Student: How does a nanobody grip a surface that mixes exposed hydrophobic side chains with polar groups and charges? The target is a DUF952 domain-containing protein from Micromonosporaceae.

The target sequence is MLIYKILLPAEWAEFESAGRFDGSPFDHSSGFIHCSSRAQVGATALRFFAQEPALVVVALDAGLLGAAVRWEDTSDGGSFPHVYSALPRDAVVAVHHVPGASSVDDVLGRG

The starting nanobody is DVQLQASGGGSVQAGGSLRLSCVASQNISEFELLGWYRQVPGSQRERVALIVDDQIQYAGSVEGRFTISRDNAKNSIYLQMNNLKPEDSAVYYCRAVNKGTYWGQGTQVTVSS

This is the structural model for those sequences.
């Protein structure tokens, strides 16, 4: 199964350079890295990243992440994939450069 | 249940070419990842070439020499391997991912110097 992480371009640059992603400030405050399913990622981008002129959306191999991935209910009643470890570069199976939150679903195509 | 049938392996001399094929038992447009991995004895399977959300990625060691493609009408993915080197010798596995992950049975590629 694939899961998706929305990154700022500077976060992707750091992730690619370091070979791992330790989380955004929001991820650190939560205690896990916030990810989305393909069905959730577009709405998540619009909800939290509407003001960003560009995003990087990465597709991750959840099988490689293993037990670090937990599907947990949120206050909104949906189940979201939370990652309780850093993301290794090797888990990234696609990188999408997106010109803003409203373009995420078009750029990724139908899932 | 999804079944993947890999074929097209064989023995070639260095500099030669091979084309691998993988036929799926269902419509390949339903998978979010399609691709090829390879494994030498005693090592883990490594990524070779992937199609994810219509984006193609290659391992650095094969970029410029290998080309992944798909044919939705034939439920097939392909790996065209050109300018083969002895280090390309491995069992090649096709992979498909949706809610589950599925592997082909593997096809042996042997490149002699």
């Amino acid at each position: 199964m694939l899961i998706y992480k929305i990154l700022l371009p500077a976060e992707w640059a750091e992730f690619e350079s370091a070979g791992r992603f330790d989380g955004s400030p929001f991820d650190h405050s939560s205690g896990f890295i916030h990810c989305s399913s393909r069905a959730q990622v577009g709405a998540t981008a619009l909800r939290f990243f509407a003001q960003e002129p560009a995003l990087v959306v990465v597709a991750l191999d959840a099988g490689l992440l293993g037990a670090a991935v937990r599907w947990e209910d949120t206050s909104d009643g949906g189940s979201f994939p939370h990652v309780y470890s850093a993301l290794p570069r090797d888990a990234v199976v696609a990188v999408h450069h997106v010109p803003g939150a409203s373009s995420v679903d078009d750029v990724l195509g139908r899932g | 249940d999804v079944q993947l049938q890999a074929s097209g392996g064989g023995s070639v001399q260095a500099g030669g070419s091979l084309r691998l094929s993988c036929v799926a038992s269902q419509n390949i447009s339903e998978f979010e990842l399609l691709g090829w991995y390879r494994q030498v004895p005693g090592s883990q399977r490594e990524r070779v070439a992937l199609i994810v959300d219509d984006q193609i990625q290659y391992a650095g060691s094969v970029e410029g020499r290998f080309t992944i493609s798909r044919d939705n009408a034939k439920n097939s993915i392909y790996l065209q391997m050109n300018n083969l080197k002895p280090e390309d010798s491995a069992v090649y596995y096709c992979r498909a991912v949706n809610k589950g992950t599925y592997w082909g049975q593997g096809t042996q590629v042997t490149v002699s110097s």

Tutor: It has to cover the greasy parts while finding partners for any polar groups it buries. All structures and binding changes here are computed, not measured. Numbering runs sequentially along each chain, not by an antibody scheme.

Student: What happens with asparagine in place of Asp53, in the binder's CDR2?

Tutor: Predicted affinity increases, and this becomes the running best. Aspartate hydrogen-bonds to the target's Tyr4 and His96 and rests against Tyr4, whereas asparagine keeps only the Tyr4 bond. Elsewhere, binder Tyr37 and Arg95 now touch target Leu64, and binder Thr101 meets target Gly63, so the gain may come from how the whole nanobody settles.

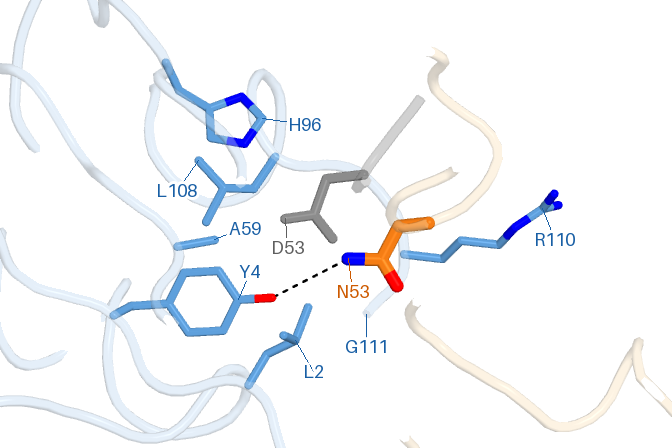
Asparagine in place of Asp53 near Tyr4 and His96, with the old side chain gray, the new one orange and target residues blue. In every panel, a dashed line is a polar contact in that particular model; some don't hold up in repeat predictions, and the text doesn't count them.

Student: And arginine in place of Asn53?

Tutor: That design is predicted to bind far more weakly. Asparagine bonds to target Tyr4, but with arginine no reliable complex emerges. A long, positively charged side chain may be hard to accommodate there.

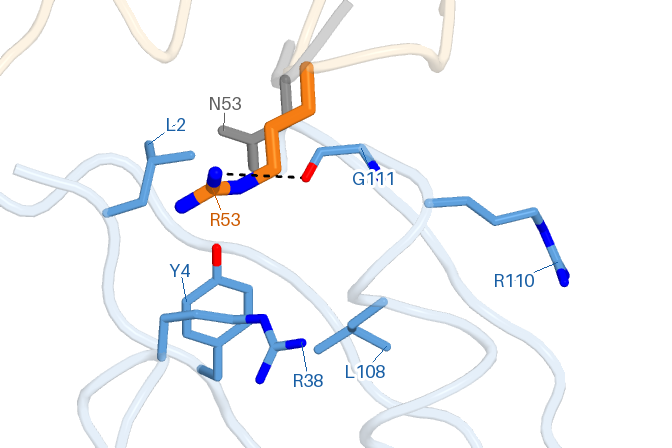
Arginine in place of Asn53, with target Tyr4, Arg38 and Leu108.

Student: What about glutamate in place of Asn53?

Tutor: Predicted affinity is essentially unchanged, so asparagine stays. Glutamate bonds to target His96 as well as Tyr4 and lies against Leu2 and Tyr4, while binder Gln57 bonds to the backbone of target Val93. The added contacts bring no net benefit, perhaps because burying a charge has a cost.

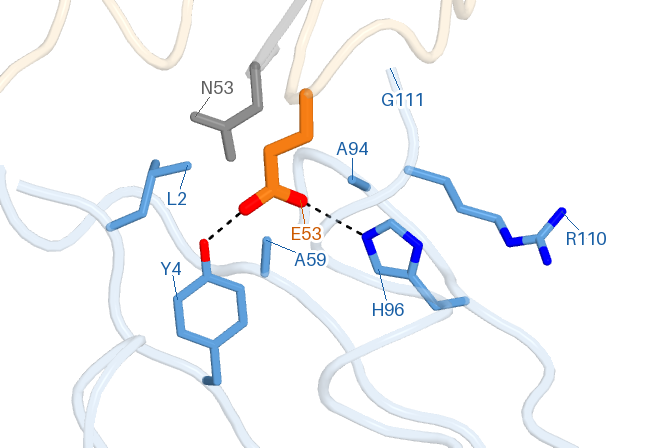
Glutamate in place of Asn53, with target Leu2, Tyr4 and His96.

Student: In CDR3, what does arginine in place of Thr101 do?

Tutor: Predicted affinity decreases sharply. Threonine sits against target Gly63, and the arginine variant has no dependable placement. Its positive charge might be unwelcome near the target's amino terminus, though that is a guess.

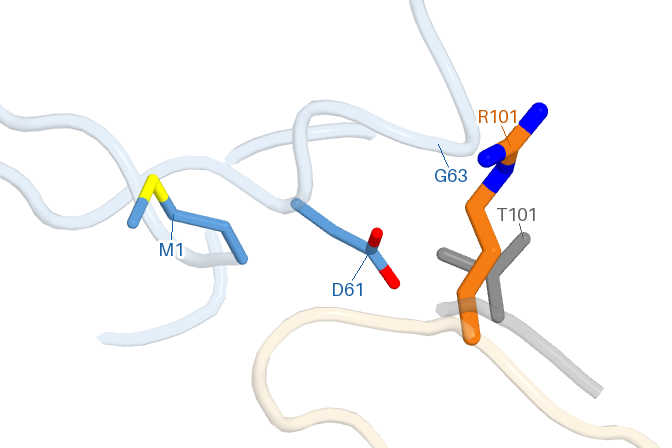
Arginine in place of Thr101, with target Met1, Asp61 and Gly63.

Student: And proline in place of Gly100?

Tutor: The nanobody is predicted to bind much more weakly. Glycine only grazes target Met1, so lost contact hardly explains why the binding arrangement becomes uncertain. Proline may forbid a backbone shape that the loop needs.

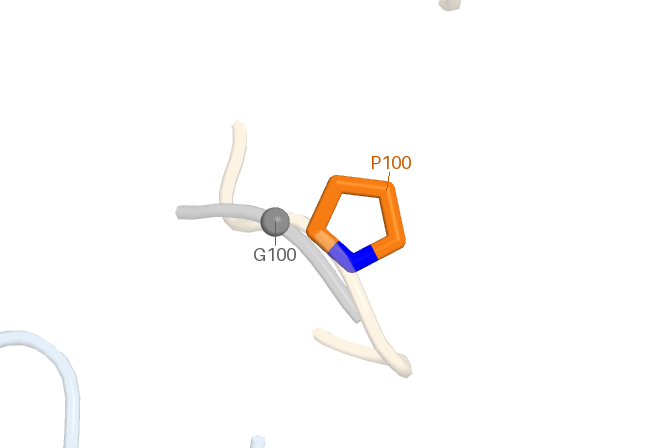
Proline in place of Gly100, with no target residue close enough to draw.

Student: How does methionine in place of Glu32, in CDR1, fare?

Tutor: There is a large decrease in predicted affinity. Glutamate lies against target Met1 and Leu2 and hydrogen-bonds to the Leu2 backbone. Methionine gives no trustworthy complex, plausibly because it cannot replace that polar anchor.

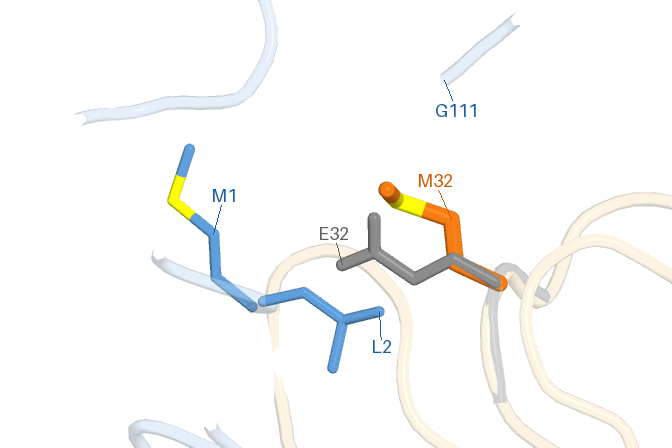
Methionine in place of Glu32, laid onto the earlier pose, with target Met1 and Leu2.

Student: What about alanine in place of Val52 together with phenylalanine in place of Arg95?

Tutor: The pair is predicted to bind far more weakly, with no settled orientation. In the running best, Val52 covers target Val93, while Arg95 forms a salt bridge with target Asp61 and touches Leu64. Alanine offers less hydrophobic surface and phenylalanine cannot pair with an acid, but the blame cannot be divided between them.

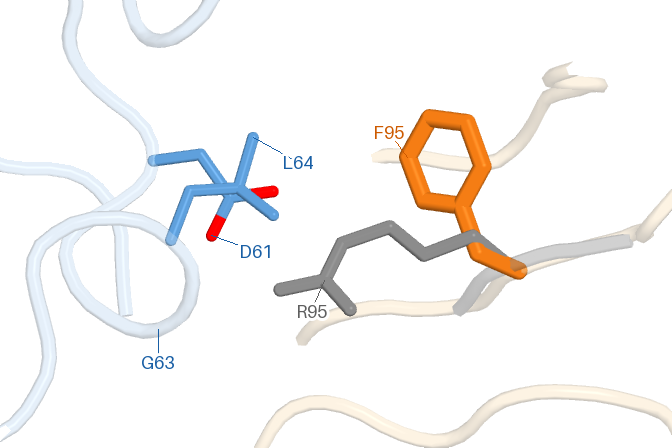
Phenylalanine in place of Arg95, laid onto the earlier pose, with target Asp61 and Leu64.

Student: Suppose we take tryptophan in place of Glu32?

Tutor: Predicted affinity decreases steeply, and no convincing complex forms. The ring offers plenty of surface for target Met1 and Leu2, but it is bulky and cannot accept a backbone hydrogen bond as glutamate can.

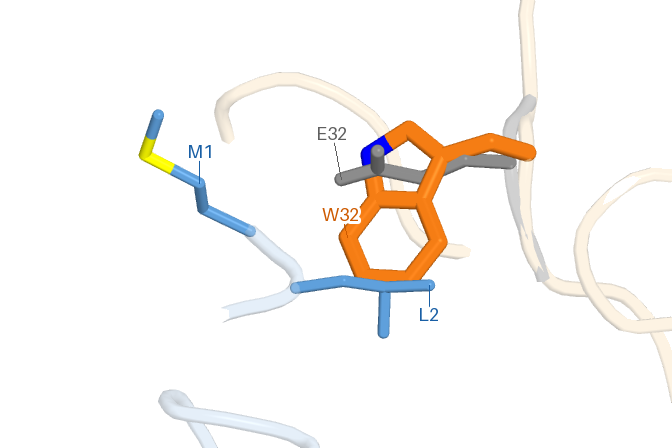
Tryptophan in place of Glu32, laid onto the earlier pose, with target Met1 and Leu2.

Student: And isoleucine in place of Glu32?

Tutor: This too is predicted to bind much more weakly, with its position unresolved. Flexible, aromatic and branched hydrophobic residues all fare poorly, which suggests that the missing carboxylate matters more than their shape.

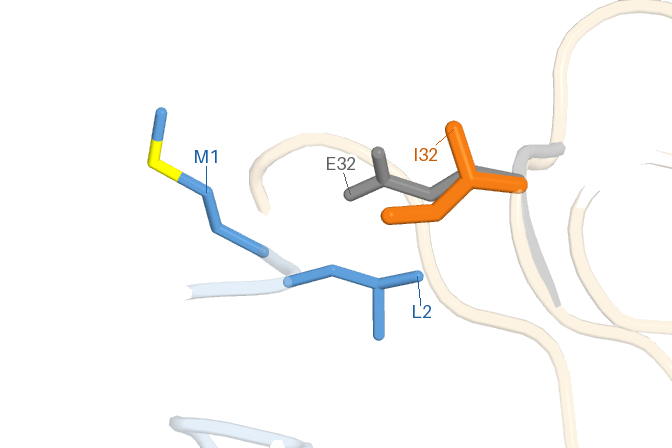
Isoleucine in place of Glu32, laid onto the earlier pose, with target Met1 and Leu2.

Student: What comes of tyrosine in place of Val97, in CDR3?

Tutor: A large decrease in predicted affinity. Valine nestles against target Met1, whereas tyrosine leaves the docking uncertain. The space probably suits a compact side chain better than a ring.

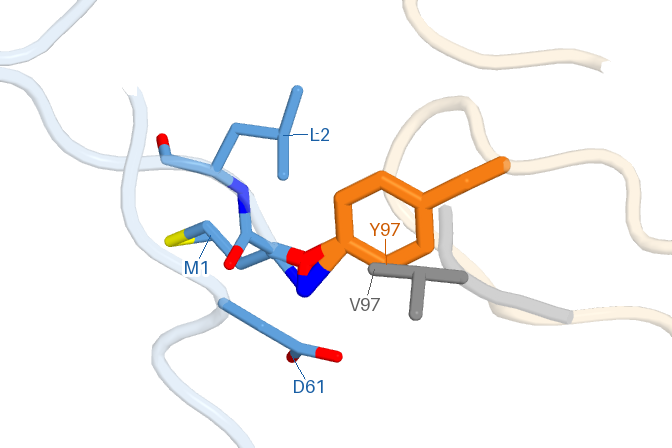
Tyrosine in place of Val97, with target Met1, Leu2 and Asp61.

Student: In CDR2, what about asparagine in place of Asp54?

Tutor: It is predicted to bind more tightly and becomes the running best. Aspartate has no persistent contact and asparagine merely brushes target Leu108 and Gly109, but the nanobody shifts. Binder Glu32 trades its bond to the target's Leu2 backbone for one to Tyr4, and now presses against Tyr4 and Arg38. Binder Tyr37 and Arg95 leave target Leu64. Removing a charge near the target's carboxyl end may favor this new seating.

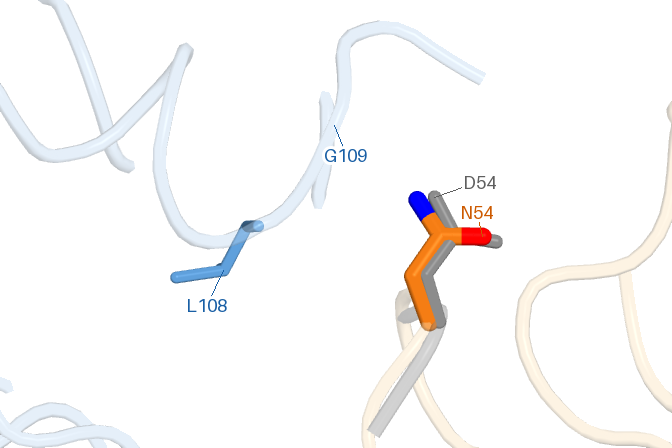
Asparagine in place of Asp54, with the old binder laid onto the new pose, near target Leu108 and Gly109.

Student: And aspartate in place of Ser29, in CDR1, with glutamate in place of Thr101?

Tutor: Predicted affinity increases, so both are carried forward. Serine has no lasting contact, and aspartate just reaches target Arg110. Glu101 gives up the bond that threonine now makes to the target's Met1 backbone and finds no steady partner, while binder Gln57 comes off target Ala94. These contacts don't explain the gain. Longer-range charge attraction might, but neither substitution can be credited alone.

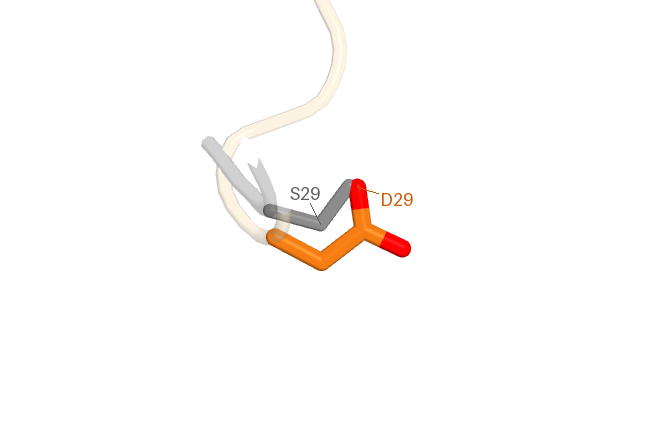
Aspartate in place of Ser29, with no target residue close enough to draw.

Student: What does valine in place of Gln57 do, in CDR2?

Tutor: The design is predicted to bind more tightly, making it the running best. Glutamine only skims target Val93, Ala94 and Val95, whereas valine sits against Ala94. A short hydrophobic side chain seems to match this nonpolar stretch of strand better than a flexible amide.

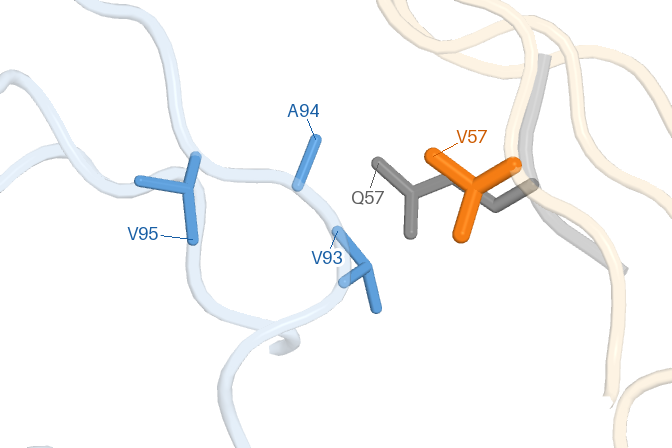
Valine in place of Gln57, with target Val93, Ala94 and Val95.

Student: How about glutamate in place of Asn53 plus aspartate in place of Asn54?

Tutor: Predicted affinity decreases greatly, and no reliable complex remains. In the running best, Asn53 bonds to target Tyr4 and His96 and touches Leu108, with Asn54 lightly meeting Leu108 and Gly109. The same two acids are tolerated together in the earlier Glu53 design, so context matters. Perhaps this more acidic nanobody cannot take the extra charge.

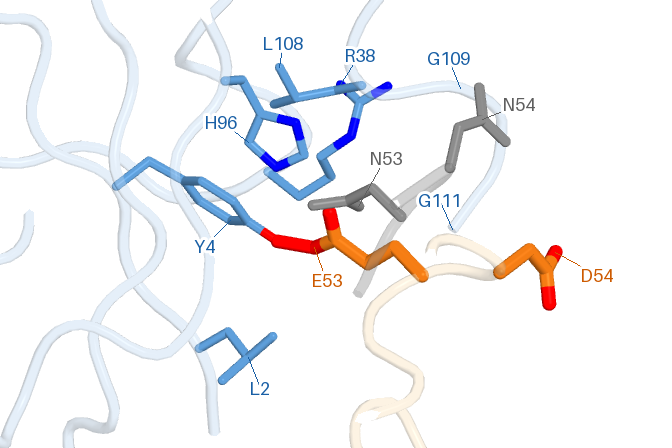
Glutamate in place of Asn53 and aspartate in place of Asn54, with target Tyr4, His96, Leu108 and Gly109.

Student: And isoleucine in place of Val52?

Tutor: It is predicted to bind far more weakly. Isoleucine still covers target Val93 and Ala94, but binder Leu33 loses Val93, and binder Asn53 and Gln55 lose their bonds to target His96. The extra carbon may wedge the surfaces apart.

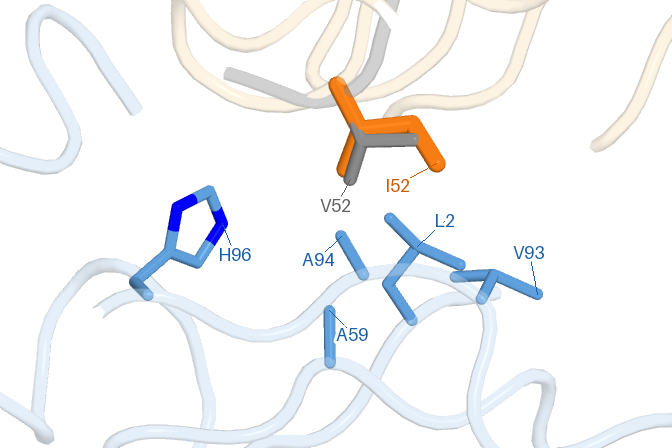
Isoleucine in place of Val52, with target Val93, Ala94 and His96.

Student: What about aspartate in place of Glu30, in CDR1?

Tutor: Predicted affinity holds about level, and Glu30 stays. Glutamate grazes target Gly111 and aspartate grazes Arg110. At this fringe, the length of the acid appears to matter little.

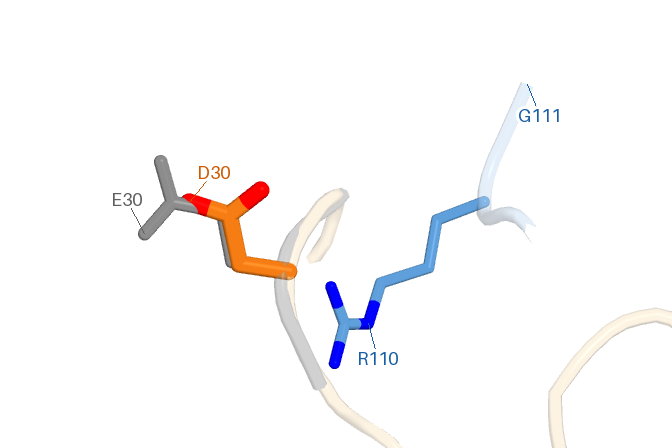
Aspartate in place of Glu30, with target Arg110 and Gly111.

Student: And glycine in place of Asn53?

Tutor: Predicted affinity decreases by a wide margin. Glycine cannot make asparagine's bonds to target Tyr4 and His96, and it scarcely reaches Leu108. Binder Glu32 also stops resting on Tyr4 and binder Gln55 loses its His96 bond, so Asn53 seems to support a wider polar network.

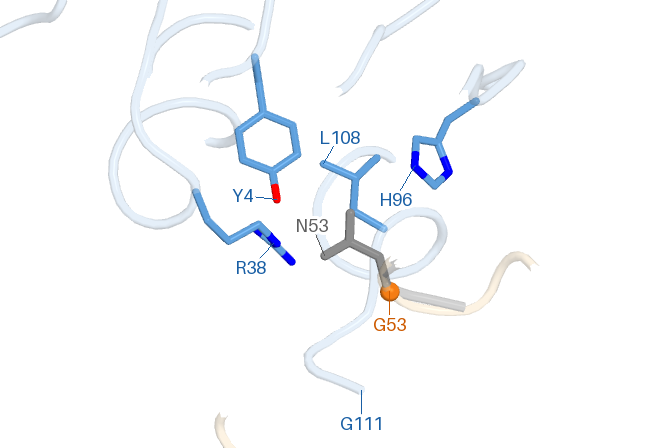
Glycine in place of Asn53, with target Tyr4, His96 and Leu108.

Student: Which design comes out best overall?

Tutor: The one carrying Asp29, Asn53, Asn54, Val57 and Glu101. It is predicted to bind far more tightly than the start, with a confidently modelled interface.

Its sequence is DVQLQASGGGSVQAGGSLRLSCVASQNIDEFELLGWYRQVPGSQRERVALIVNNQIVYAGSVEGRFTISRDNAKNSIYLQMNNLKPEDSAVYYCRAVNKGEYWGQGTQVTVSS

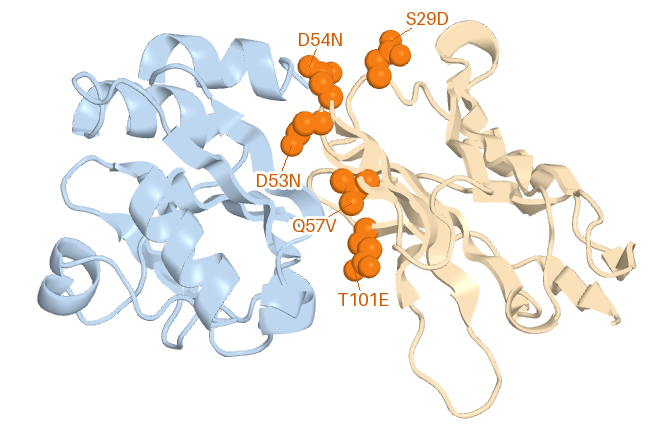
The whole final complex, with the target pale blue, the binder pale orange and side chains that differ from the start as orange spheres.

Student: So what does this target want from a binder?

Tutor: The predictions favor closely fitted hydrophobic residues bordered by polar anchors. Binder Leu33, Leu50, Val52 and Val57 cover the patch formed by target Leu2, Val93 and Ala94, while binder Val97 meets Met1 and Leu2. Target Tyr4 and His96 take hydrogen bonds from the binder's Glu32, Asn53 and Gln55. Binder Arg95 pairs with target Asp61, and framework Arg47 bonds to the backbone of target Asp90 and Val92.

On the binder, they favor keeping the acid at 32, neutral amides at 53 and 54, valine at 52, 57 and 97, and glycine at 100. They disfavor hydrophobic replacements for Glu32, extra bulk at 52 or 97, arginine at 53 or 101, glycine at 53 and proline at 100. Added acids are accepted at the rim, at 29 and 101 together, but in that background they are best kept from occupying both 53 and 54.